Antibody variants against an antibiotic biosynthesis monooxygenase

An arginine projecting from a helix marks the site on this target, an antibiotic biosynthesis monooxygenase from Actinomycetota. Around it lie a charge-rich helical surface and a neighbouring strand. All structures and binding outcomes here are computed, not measured.

Target sequence: MAARGRVVFLVRVAPEKADAFLAAYEQVRHDVARGVPGHVRDQVCRSATDPEQWLITSEWDALEDFEAWERSPEHVDLVRPLRACFTDARSLRFTVVAETTRATPAPLPVP

Starting antibody Fv: VH: QVQLVQSGAEVKKPGASVKVSCKAFGYTFTGYTMHWVRQAPGQGLEWVGWIYPKNGYTNYAQKFQGRVTMTRDTSISTAYMELSRLRSDDTAVYYCARFPQDGVDSYIWGQGTMVTVSS VL: DIQMTQSPSSVSASVGDRVTIACRASESIGPFLNWYQQRPGKAPQLLIYAASRLASGVPSRFSGSGSGTDFTLTINSLQPEDFATYYCQQDFSSRPTFGGGTKLEIK

Predicted complex (target, then binder):
């Protein structure tokens, strides 16, 4: 069983392009979630302190699933409007080695 | 070591075909797109196309559509580029390469294969 | 395909000079531009990726800037080993293309 993949895309977007960026992401996010093998989730985040700094992060069943999609013609056409909004970009690729999720709290003892 | 090793120089006549090989060492061959680039003597770099070895998908520059075929053999970590109906202006050094993509600092070029097309 | 235009086609400069090389894309490519250095008889070597990020092992005298359609490579304090040809390359589309090259000659 292949380890899950995490992709982190650090991008900068000029303030005048922020609406175009979010509109492009809105289209891309739903198409990816419906049709791309191995895609688990996707999030866009804006920096709390730098309004031009954004994070797009995604989770995949295996990193190889992201890499296959990244190279497909469908990916290139779909993401061109998104990528045209960036003034800077850095992609980081990871294999997940450990994960913790929210647990249901145990009931407190009653006296 | 990460390395791309290409087949040796070729001399061909116009109208023939040539097949250049590129063997990958030191990395997971199926995990990275393999590009082909050529450079005619005294000229610039010209992108020919790519193949993704995991699934065999290809993408060719418009100029080469119909004349180039890229294939791979994943069992020996080797990519191939075949160019048909050769002309004298196909004389060039042909490189295989991995390029950086989406801000990843990861690249390597093969040593190049000289292909000479002469009558 | 996206056309990449470099200027100048050649430049002569002295050791210690600052040199700039321009690259223009035929359509907006965000920051998705790479710069390579090629010495005679050798394969190209990556200098800059994502328009401004220095490749591993590349001296800090090299820098890149730009996004959209207009990009520059700058070499500060030119050294003798910087004699080479420089190429830009877009990786914005699935069909990456190169500029025509700029030959840097050291006086």
């Amino acid at each position: 069983m292949a380890a899950r993949g995490r992709v982190v895309f650090l991008v900068r977007v000029a303030p005048e392009k922020a609406d175009a960026f979010l509109a492009a992401y809105e289209q891309v996010r739903h198409d990816v979630a419906r049709g791309v093998p191995g895609h688990v989730r996707d999030q866009v985040c804006r920096s709390a302190t730098d309004p031009e700094q954004w994070l797009i992060t995604s989770e995949w069943d295996a990193l190889e699933d992201f890499e296959a999609w990244e190279r497909s013609p469908e990916h290139v056409d779909l993401v061109r409007p998104l990528r045209a909004c960036f003034t800077d970009a850095r992609s980081l690729r990871f294999t997940v080695v450990a994960e913790t999720t929210r647990a249901t709290p145990a009931p407190l003892p009653v006296p | 070591q990460v390395q791309l090793v290409q087949s040796g120089a070729e001399v061909k006549k116009p109208g023939a075909s040539v097949k250049v090989s590129c063997k990958a060492f030191g990395y997971t061959f199926t995990g990275y797109t393999m590009h082909w680039v050529r450079q005619a003597p005294g000229q610039g770099l010209e992108w020919v196309g790519w193949i993704y070895p995991k699934n065999g998908y290809t993408n060719y520059a418009q100029k080469f559509q119909g004349r180039v075929t890229m294939t791979r053999d994943t069992s020996i970590s080797t990519a191939y580029m075949e160019l048909s109906r050769l002309r004298s202006d196909d004389t060039a050094v042909y490189y295989c390469a991995r390029f950086p993509q989406d801000g990843v600092d990861s690249y390597i070029w093969g040593q190049g294969t000289m292909v000479t097309v002469s009558s | 395909d996206i056309q990449m235009t470099q200027s100048p086609s050649s430049v002569s400069a002295s050791v210690g000079d600052r040199v700039t090389i321009a690259c223009r894309a035929s359509e907006s490519i965000g920051p998705f531009l790479n710069w390579y250095q090629q010495r005679p008889g050798k394969a190209p070597q990556l200098l800059i990726y994502a328009a401004s990020r220095l490749a591993s092992g590349v001296p800090s005298r090299f820098s890149g800037s730009g996004s959209g359609t207009d990009f520059t490579l700058t070499i500060n304090s030119l050294q003798p080993e910087d004699f080479a040809t420089y190429y830009c390359q877009q990786d914005f589309s699935s069909r990456p293309t190169f500029g025509g090259g700029t030959k840097l000659e050291i006086k």

Numbering is sequential along each chain, and binder residues are marked VH or VL. Each trial mutates the baseline, meaning the best design so far.

1. Q: What do VH Tyr32→Ala and VL Phe32→Asp do? A: The variant ranks lower. In CDR-L1, VL Phe32 rests against target Arg83, Phe86 and Ala89, while VH Tyr32 in CDR-H1 only grazes target Arg71. Aspartate probably suits that packing poorly, but the variant has no reliable pose to confirm it.

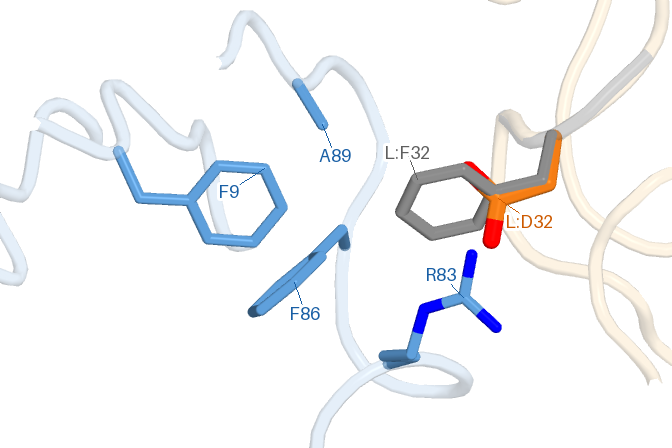
VL Phe32→Asp, with the old side chain gray, the new one orange, and target Phe9, Arg83, Phe86 and Ala89 blue. Dashes in these pictures mark polar contacts in a single prediction; the description keeps to bonds found in a majority of the models.

2. Q: How do VL Arg53→Ser and VL Ser93→Met fare? A: The pair is predicted to bind worse, and its placement is uncertain. VL Arg53 in CDR-L2 forms a salt bridge with target Asp88 and a hydrogen bond to the target Ala89 backbone. Serine cannot keep the bridge, and methionine adds bulk near target Val76 and Arg80.

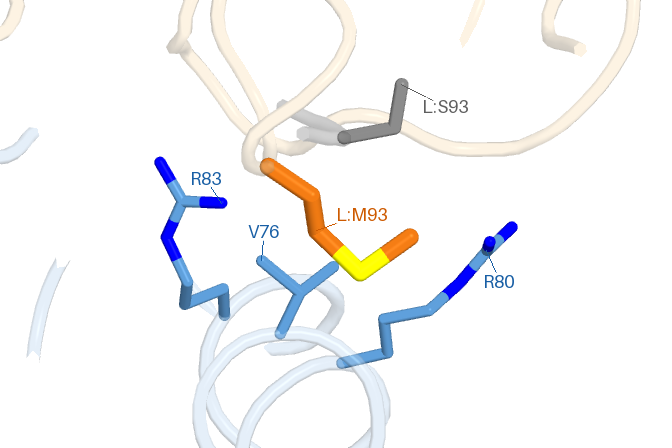
VL Ser93→Met beside target Val76, Arg80 and Arg83.

3. Q: What about VL Pro31→Gly with VL Arg53→Tyr? A: This ranks lower, with no dependable pose. The CDR-L1 proline lies against target Phe86, Thr87 and Asp88. Glycine may loosen that fit, while tyrosine gives up the charge pairing with target Asp88.

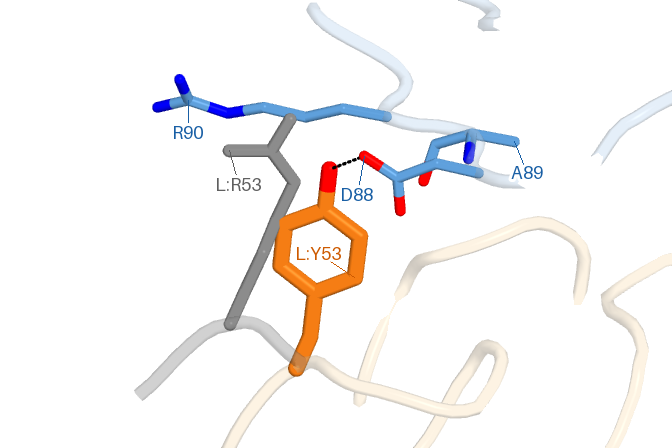
VL Arg53→Tyr beside target Asp88, Ala89 and Arg90.

4. Q: What follows from VH Trp50→Glu and VH Asp102→Lys? A: Predicted binding is worse. VH Trp50 has no steady target contact here, but VH Asp102 in CDR-H3 touches target Phe9 and pairs with target Arg83, despite sitting near the target's acidic Glu70. Lysine might repel the arginine, though the new contacts are unresolved.

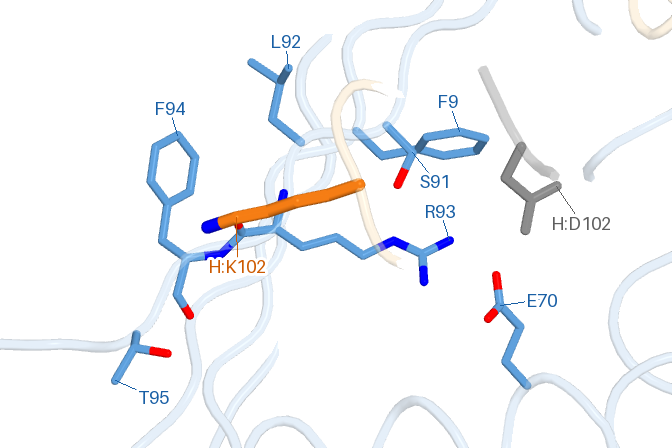
VH Asp102→Lys near target Phe9, Glu70 and Arg93.

5. Q: How does VH Thr33→Leu do alone? A: It ranks lower. This CDR-H1 threonine only brushes target Arg71, and the variant cannot be placed reliably, so the contacts do not explain the result.

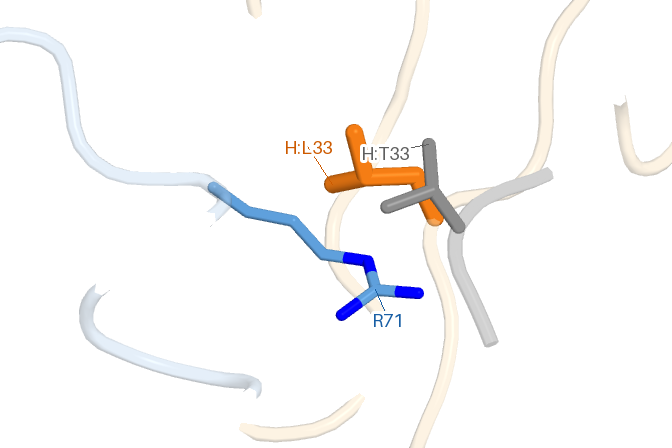
VH Thr33→Leu beside target Arg71.

6. Q: What happens with VH Asp102→Phe and VL Phe92→Trp? A: The design is predicted to bind worse. The first mutation removes a salt bridge to target Arg83. The second enlarges a CDR-L3 ring nestled against target Arg80, Arg83 and Ala84. With the pose uncertain, either could be responsible.

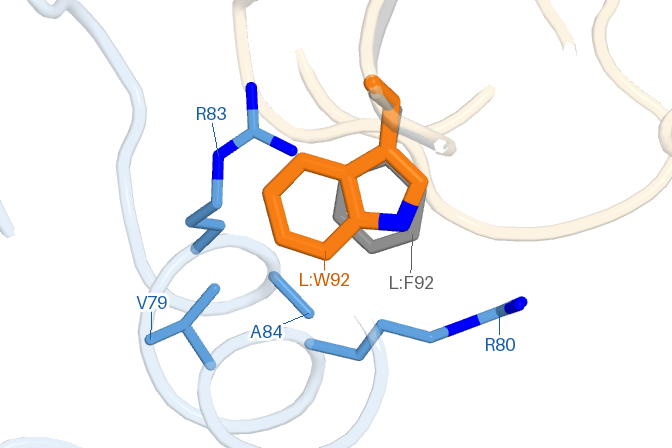
VL Phe92→Trp among target Val79, Arg80, Arg83 and Ala84.

7. Q: What is the effect of VL Phe32→Pro? A: It ranks lower and yields no trustworthy pose. Proline lacks the broad aromatic face that covers target Arg83, Phe86 and Ala89, and it may also distort the loop.

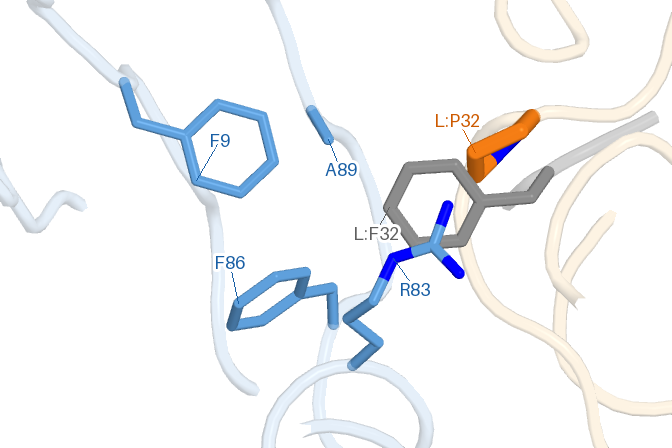
VL Phe32→Pro near target Phe9, Arg83, Phe86 and Ala89.

8. Q: And VL Glu27→Trp? A: Binding is expected to be worse. The CDR-L1 glutamate forms a salt bridge with target Arg80, which neutral tryptophan cannot replace. That loss is a likely cause, although the new geometry is unclear.

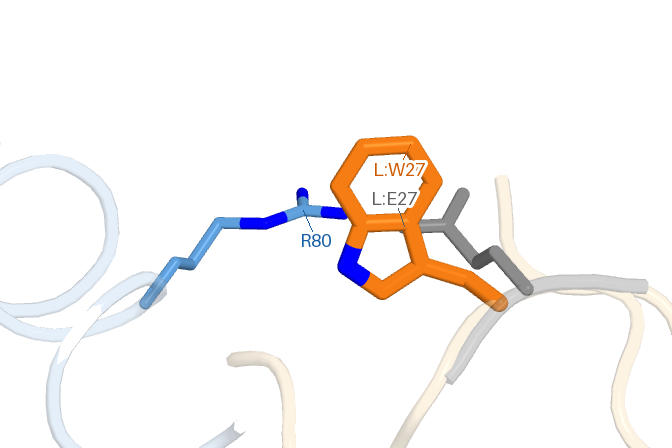
VL Glu27→Trp beside target Arg80.

9. Q: How do VH Gly103→His and VL Phe92→Asp compare with the baseline? A: They rank lower, without a settled pose. Histidine may crowd the spot where glycine skims target Ser91. Aspartate could attract target Arg80 and Arg83, but it sacrifices the ring lying against them.

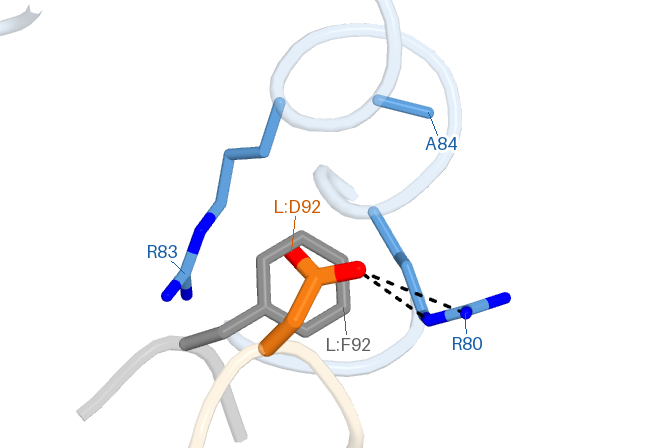
VL Phe92→Asp beside target Arg80, Arg83 and Ala84.

10. Q: What does VH Thr33→Asn do? A: It is predicted to bind worse. A polar replacement thus fares like the nonpolar leucine on this baseline. Neither is placed reliably, and threonine's faint contact with target Arg71 offers no clear reason.

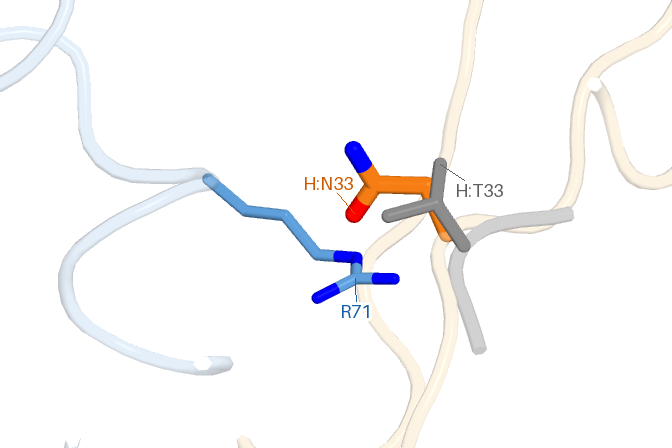
VH Thr33→Asn near target Arg71.

11. Q: What comes of VL Arg53→Lys with VL Ser94→Thr? A: The pair ranks lower, and its contacts are undetermined. Lysine keeps the charge but may not reach both target Asp88 and the target Ala89 backbone. Threonine adds a methyl group where the CDR-L3 serine meets target Val76.

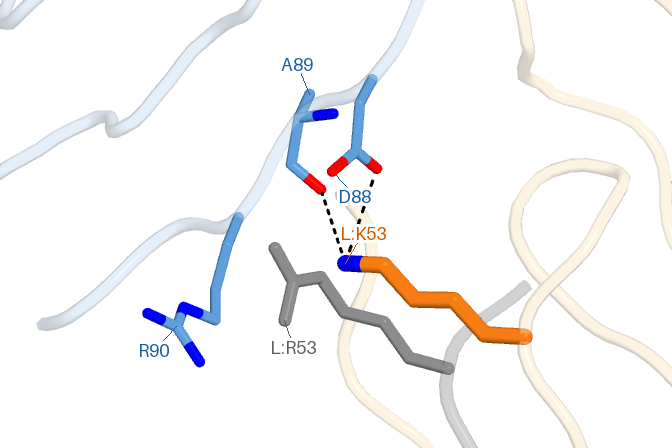
VL Arg53→Lys near target Asp88, Ala89 and Arg90.

12. Q: What about VH Lys54→His with VL Asp91→Phe? A: This ranks far higher and becomes the baseline. VH residue 54 in CDR-H2 has no steady target contact before or after. VL residue 91 in CDR-L3 keeps its backbone hydrogen bond to target Arg83, while VH Gln101 loses its packing against target Glu70. These contacts do not explain the gain. A change in loop shape is possible, and neither mutation can be credited alone.

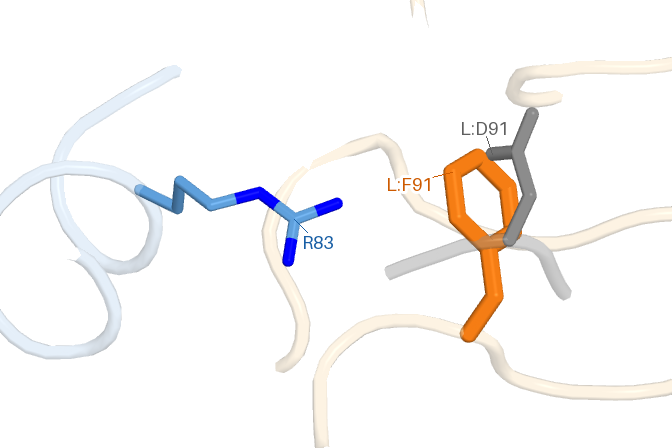
VL Asp91→Phe beside target Arg83.

13. Q: How do VH Gly31→Pro and VL Ser93→Arg fare? A: Predicted binding is far worse, with no reliable pose. In this baseline, the VH Gly31 backbone hydrogen-bonds to target Arg71, an arrangement proline could strain. The new arginine may also be repelled by target Arg80, which the serine only grazes.

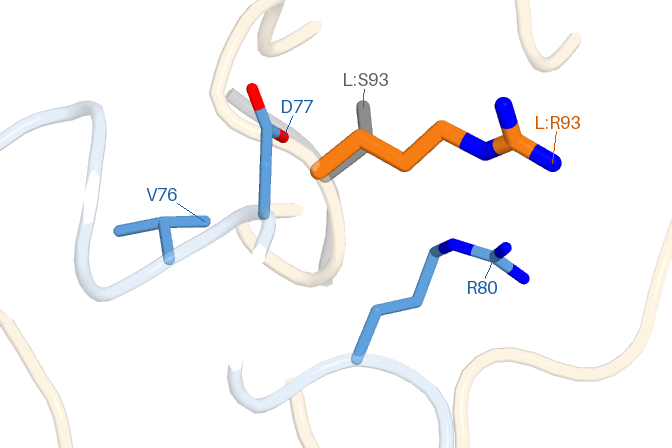
VL Ser93→Arg near target Val76, Asp77 and Arg80.

14. Q: What happens with VL Pro31→Ser and VL Ser93→Ala? A: The variant ranks far lower, and its placement is doubtful. VL Ser93 makes little contact, so losing proline's fit against target Phe86, Thr87 and Asp88 is a plausible cause, though the pair does not isolate it.

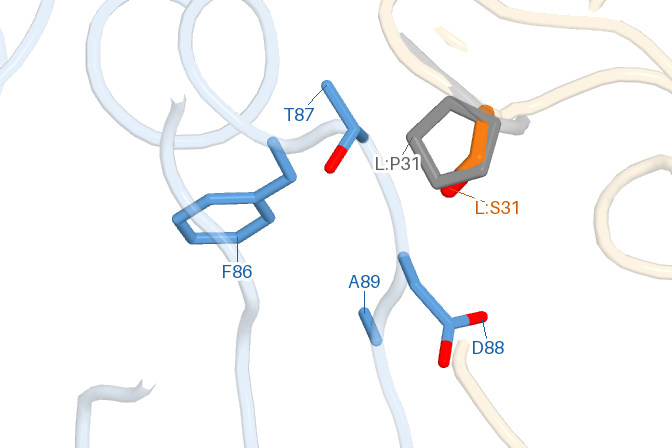
VL Pro31→Ser beside target Phe86, Thr87, Asp88 and Ala89.

15. Q: What follows from VH Tyr52→Ile and VL Gly30→Asp? A: The design is expected to bind far worse. The CDR-H2 tyrosine lies against target Ser72 and Pro73, and branched isoleucine may fit there less well. Aspartate adds charge and bulk where glycine brushes target Arg83 and Phe86. No firm pose separates these possibilities.

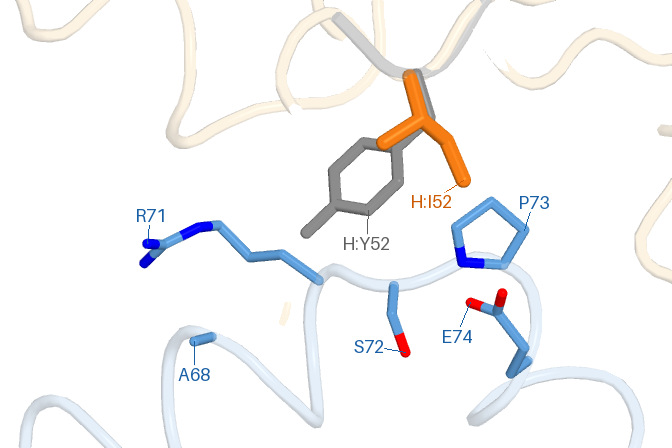
VH Tyr52→Ile near target Arg71, Ser72, Pro73 and Glu74.

16. Q: And VH Trp50→Arg with VL Phe32→Ile? A: They rank far lower. VH Trp50 in CDR-H2 now contacts target Pro73, and VL Phe32 still covers target Arg83, Phe86 and Ala89. Removing both aromatic side chains probably costs packing, although the resulting interface is uncertain.

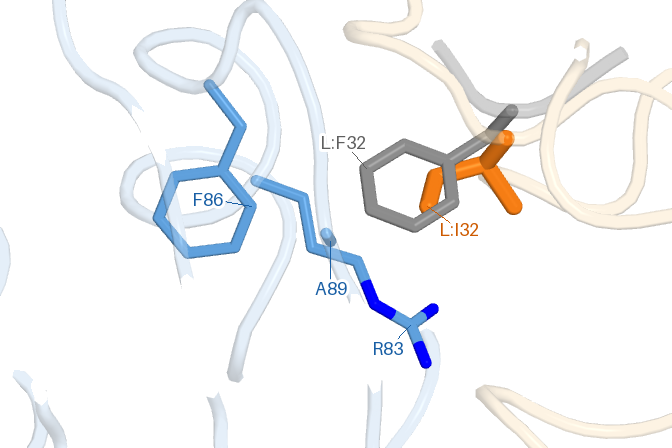
VL Phe32→Ile beside target Arg83, Phe86 and Ala89.

17. Q: What is the effect of VH Tyr57→Lys? A: It is predicted to bind better and is carried forward. At this CDR-H2 position, both old and new side chains only lightly touch target Glu74. Attraction between opposite charges is a reasonable explanation, even without close contact.

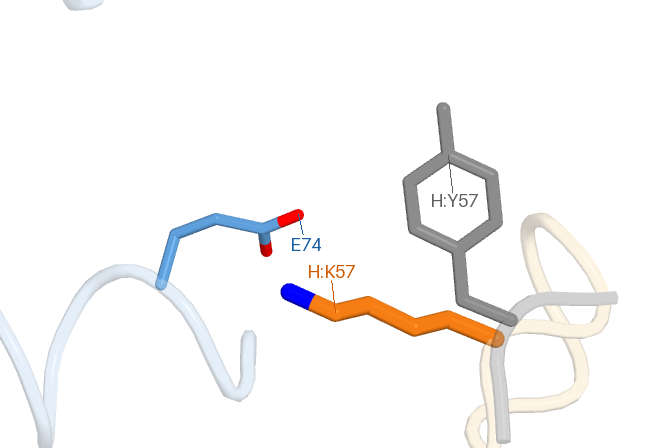
VH Tyr57→Lys beside target Glu74.

18. Q: How do VH Thr33→Leu and VL Arg53→Tyr fare? A: Together they rank higher and enter the baseline. Leucine settles against target Pro73, which threonine only grazes. Tyrosine hydrogen-bonds to target Asp88 and lies against it and target Arg90. The salt bridge and the bond to target Ala89 are gone, but so is a positive charge beside target Arg90. Both mutations appear in lower-ranked variants (trials 3 and 5), so their value seems to depend on the surrounding sequence, and their separate shares are unknown.

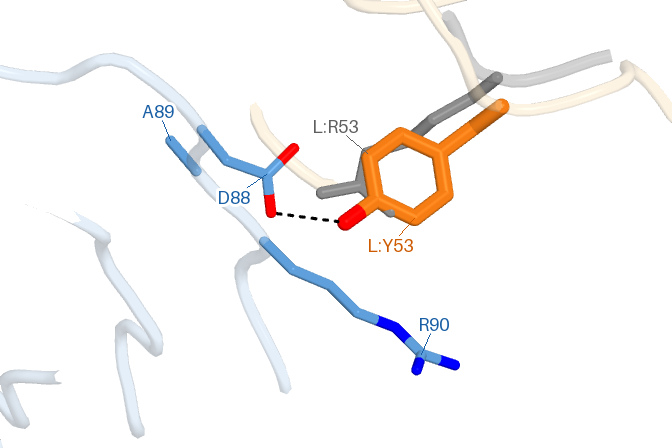
VL Arg53→Tyr with target Asp88, Ala89 and Arg90.

The best design overall comes from trial 18 and ranks far higher than the start. It carries VH Thr33→Leu, VH Lys54→His, VH Tyr57→Lys, VL Arg53→Tyr and VL Asp91→Phe. Its interface is modelled with confidence and includes a salt bridge from VH Lys57 to target Glu74.

Final sequence: VH: QVQLVQSGAEVKKPGASVKVSCKAFGYTFTGYLMHWVRQAPGQGLEWVGWIYPHNGKTNYAQKFQGRVTMTRDTSISTAYMELSRLRSDDTAVYYCARFPQDGVDSYIWGQGTMVTVSS VL: DIQMTQSPSSVSASVGDRVTIACRASESIGPFLNWYQQRPGKAPQLLIYAASYLASGVPSRFSGSGSGTDFTLTINSLQPEDFATYYCQQFFSSRPTFGGGTKLEIK

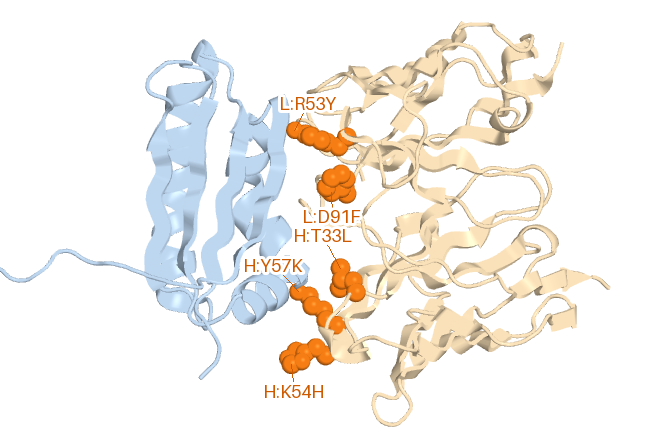
The final complex, with the target pale blue, the binder pale orange and side chains that differ from the start as orange spheres.

The predictions favor a binder that surrounds target Arg83, with aromatic rings at VL 32 and VL 92, an acid at VH 102, and backbone hydrogen bonds from VL 91 and VL 92. Along the target strand they favor proline at VL 31 and, in the final context, tyrosine at VL 53. Around target Pro73 they favor nonpolar surface from VH Leu33, VH Trp50 and VH Tyr52. Opposite charges complete the fit, with VL Glu27 facing target Arg80 and VH Lys57 facing target Glu74. VH His54 and VL Phe91 are favored as a pair, for reasons the contacts leave open.

The rankings argue against stripping away the contacting aromatic rings, replacing VL Pro31, or removing the acids that pair with target Arg80 and Arg83. They also discourage adding positive charge near those arginines, although much of this evidence comes from paired mutations.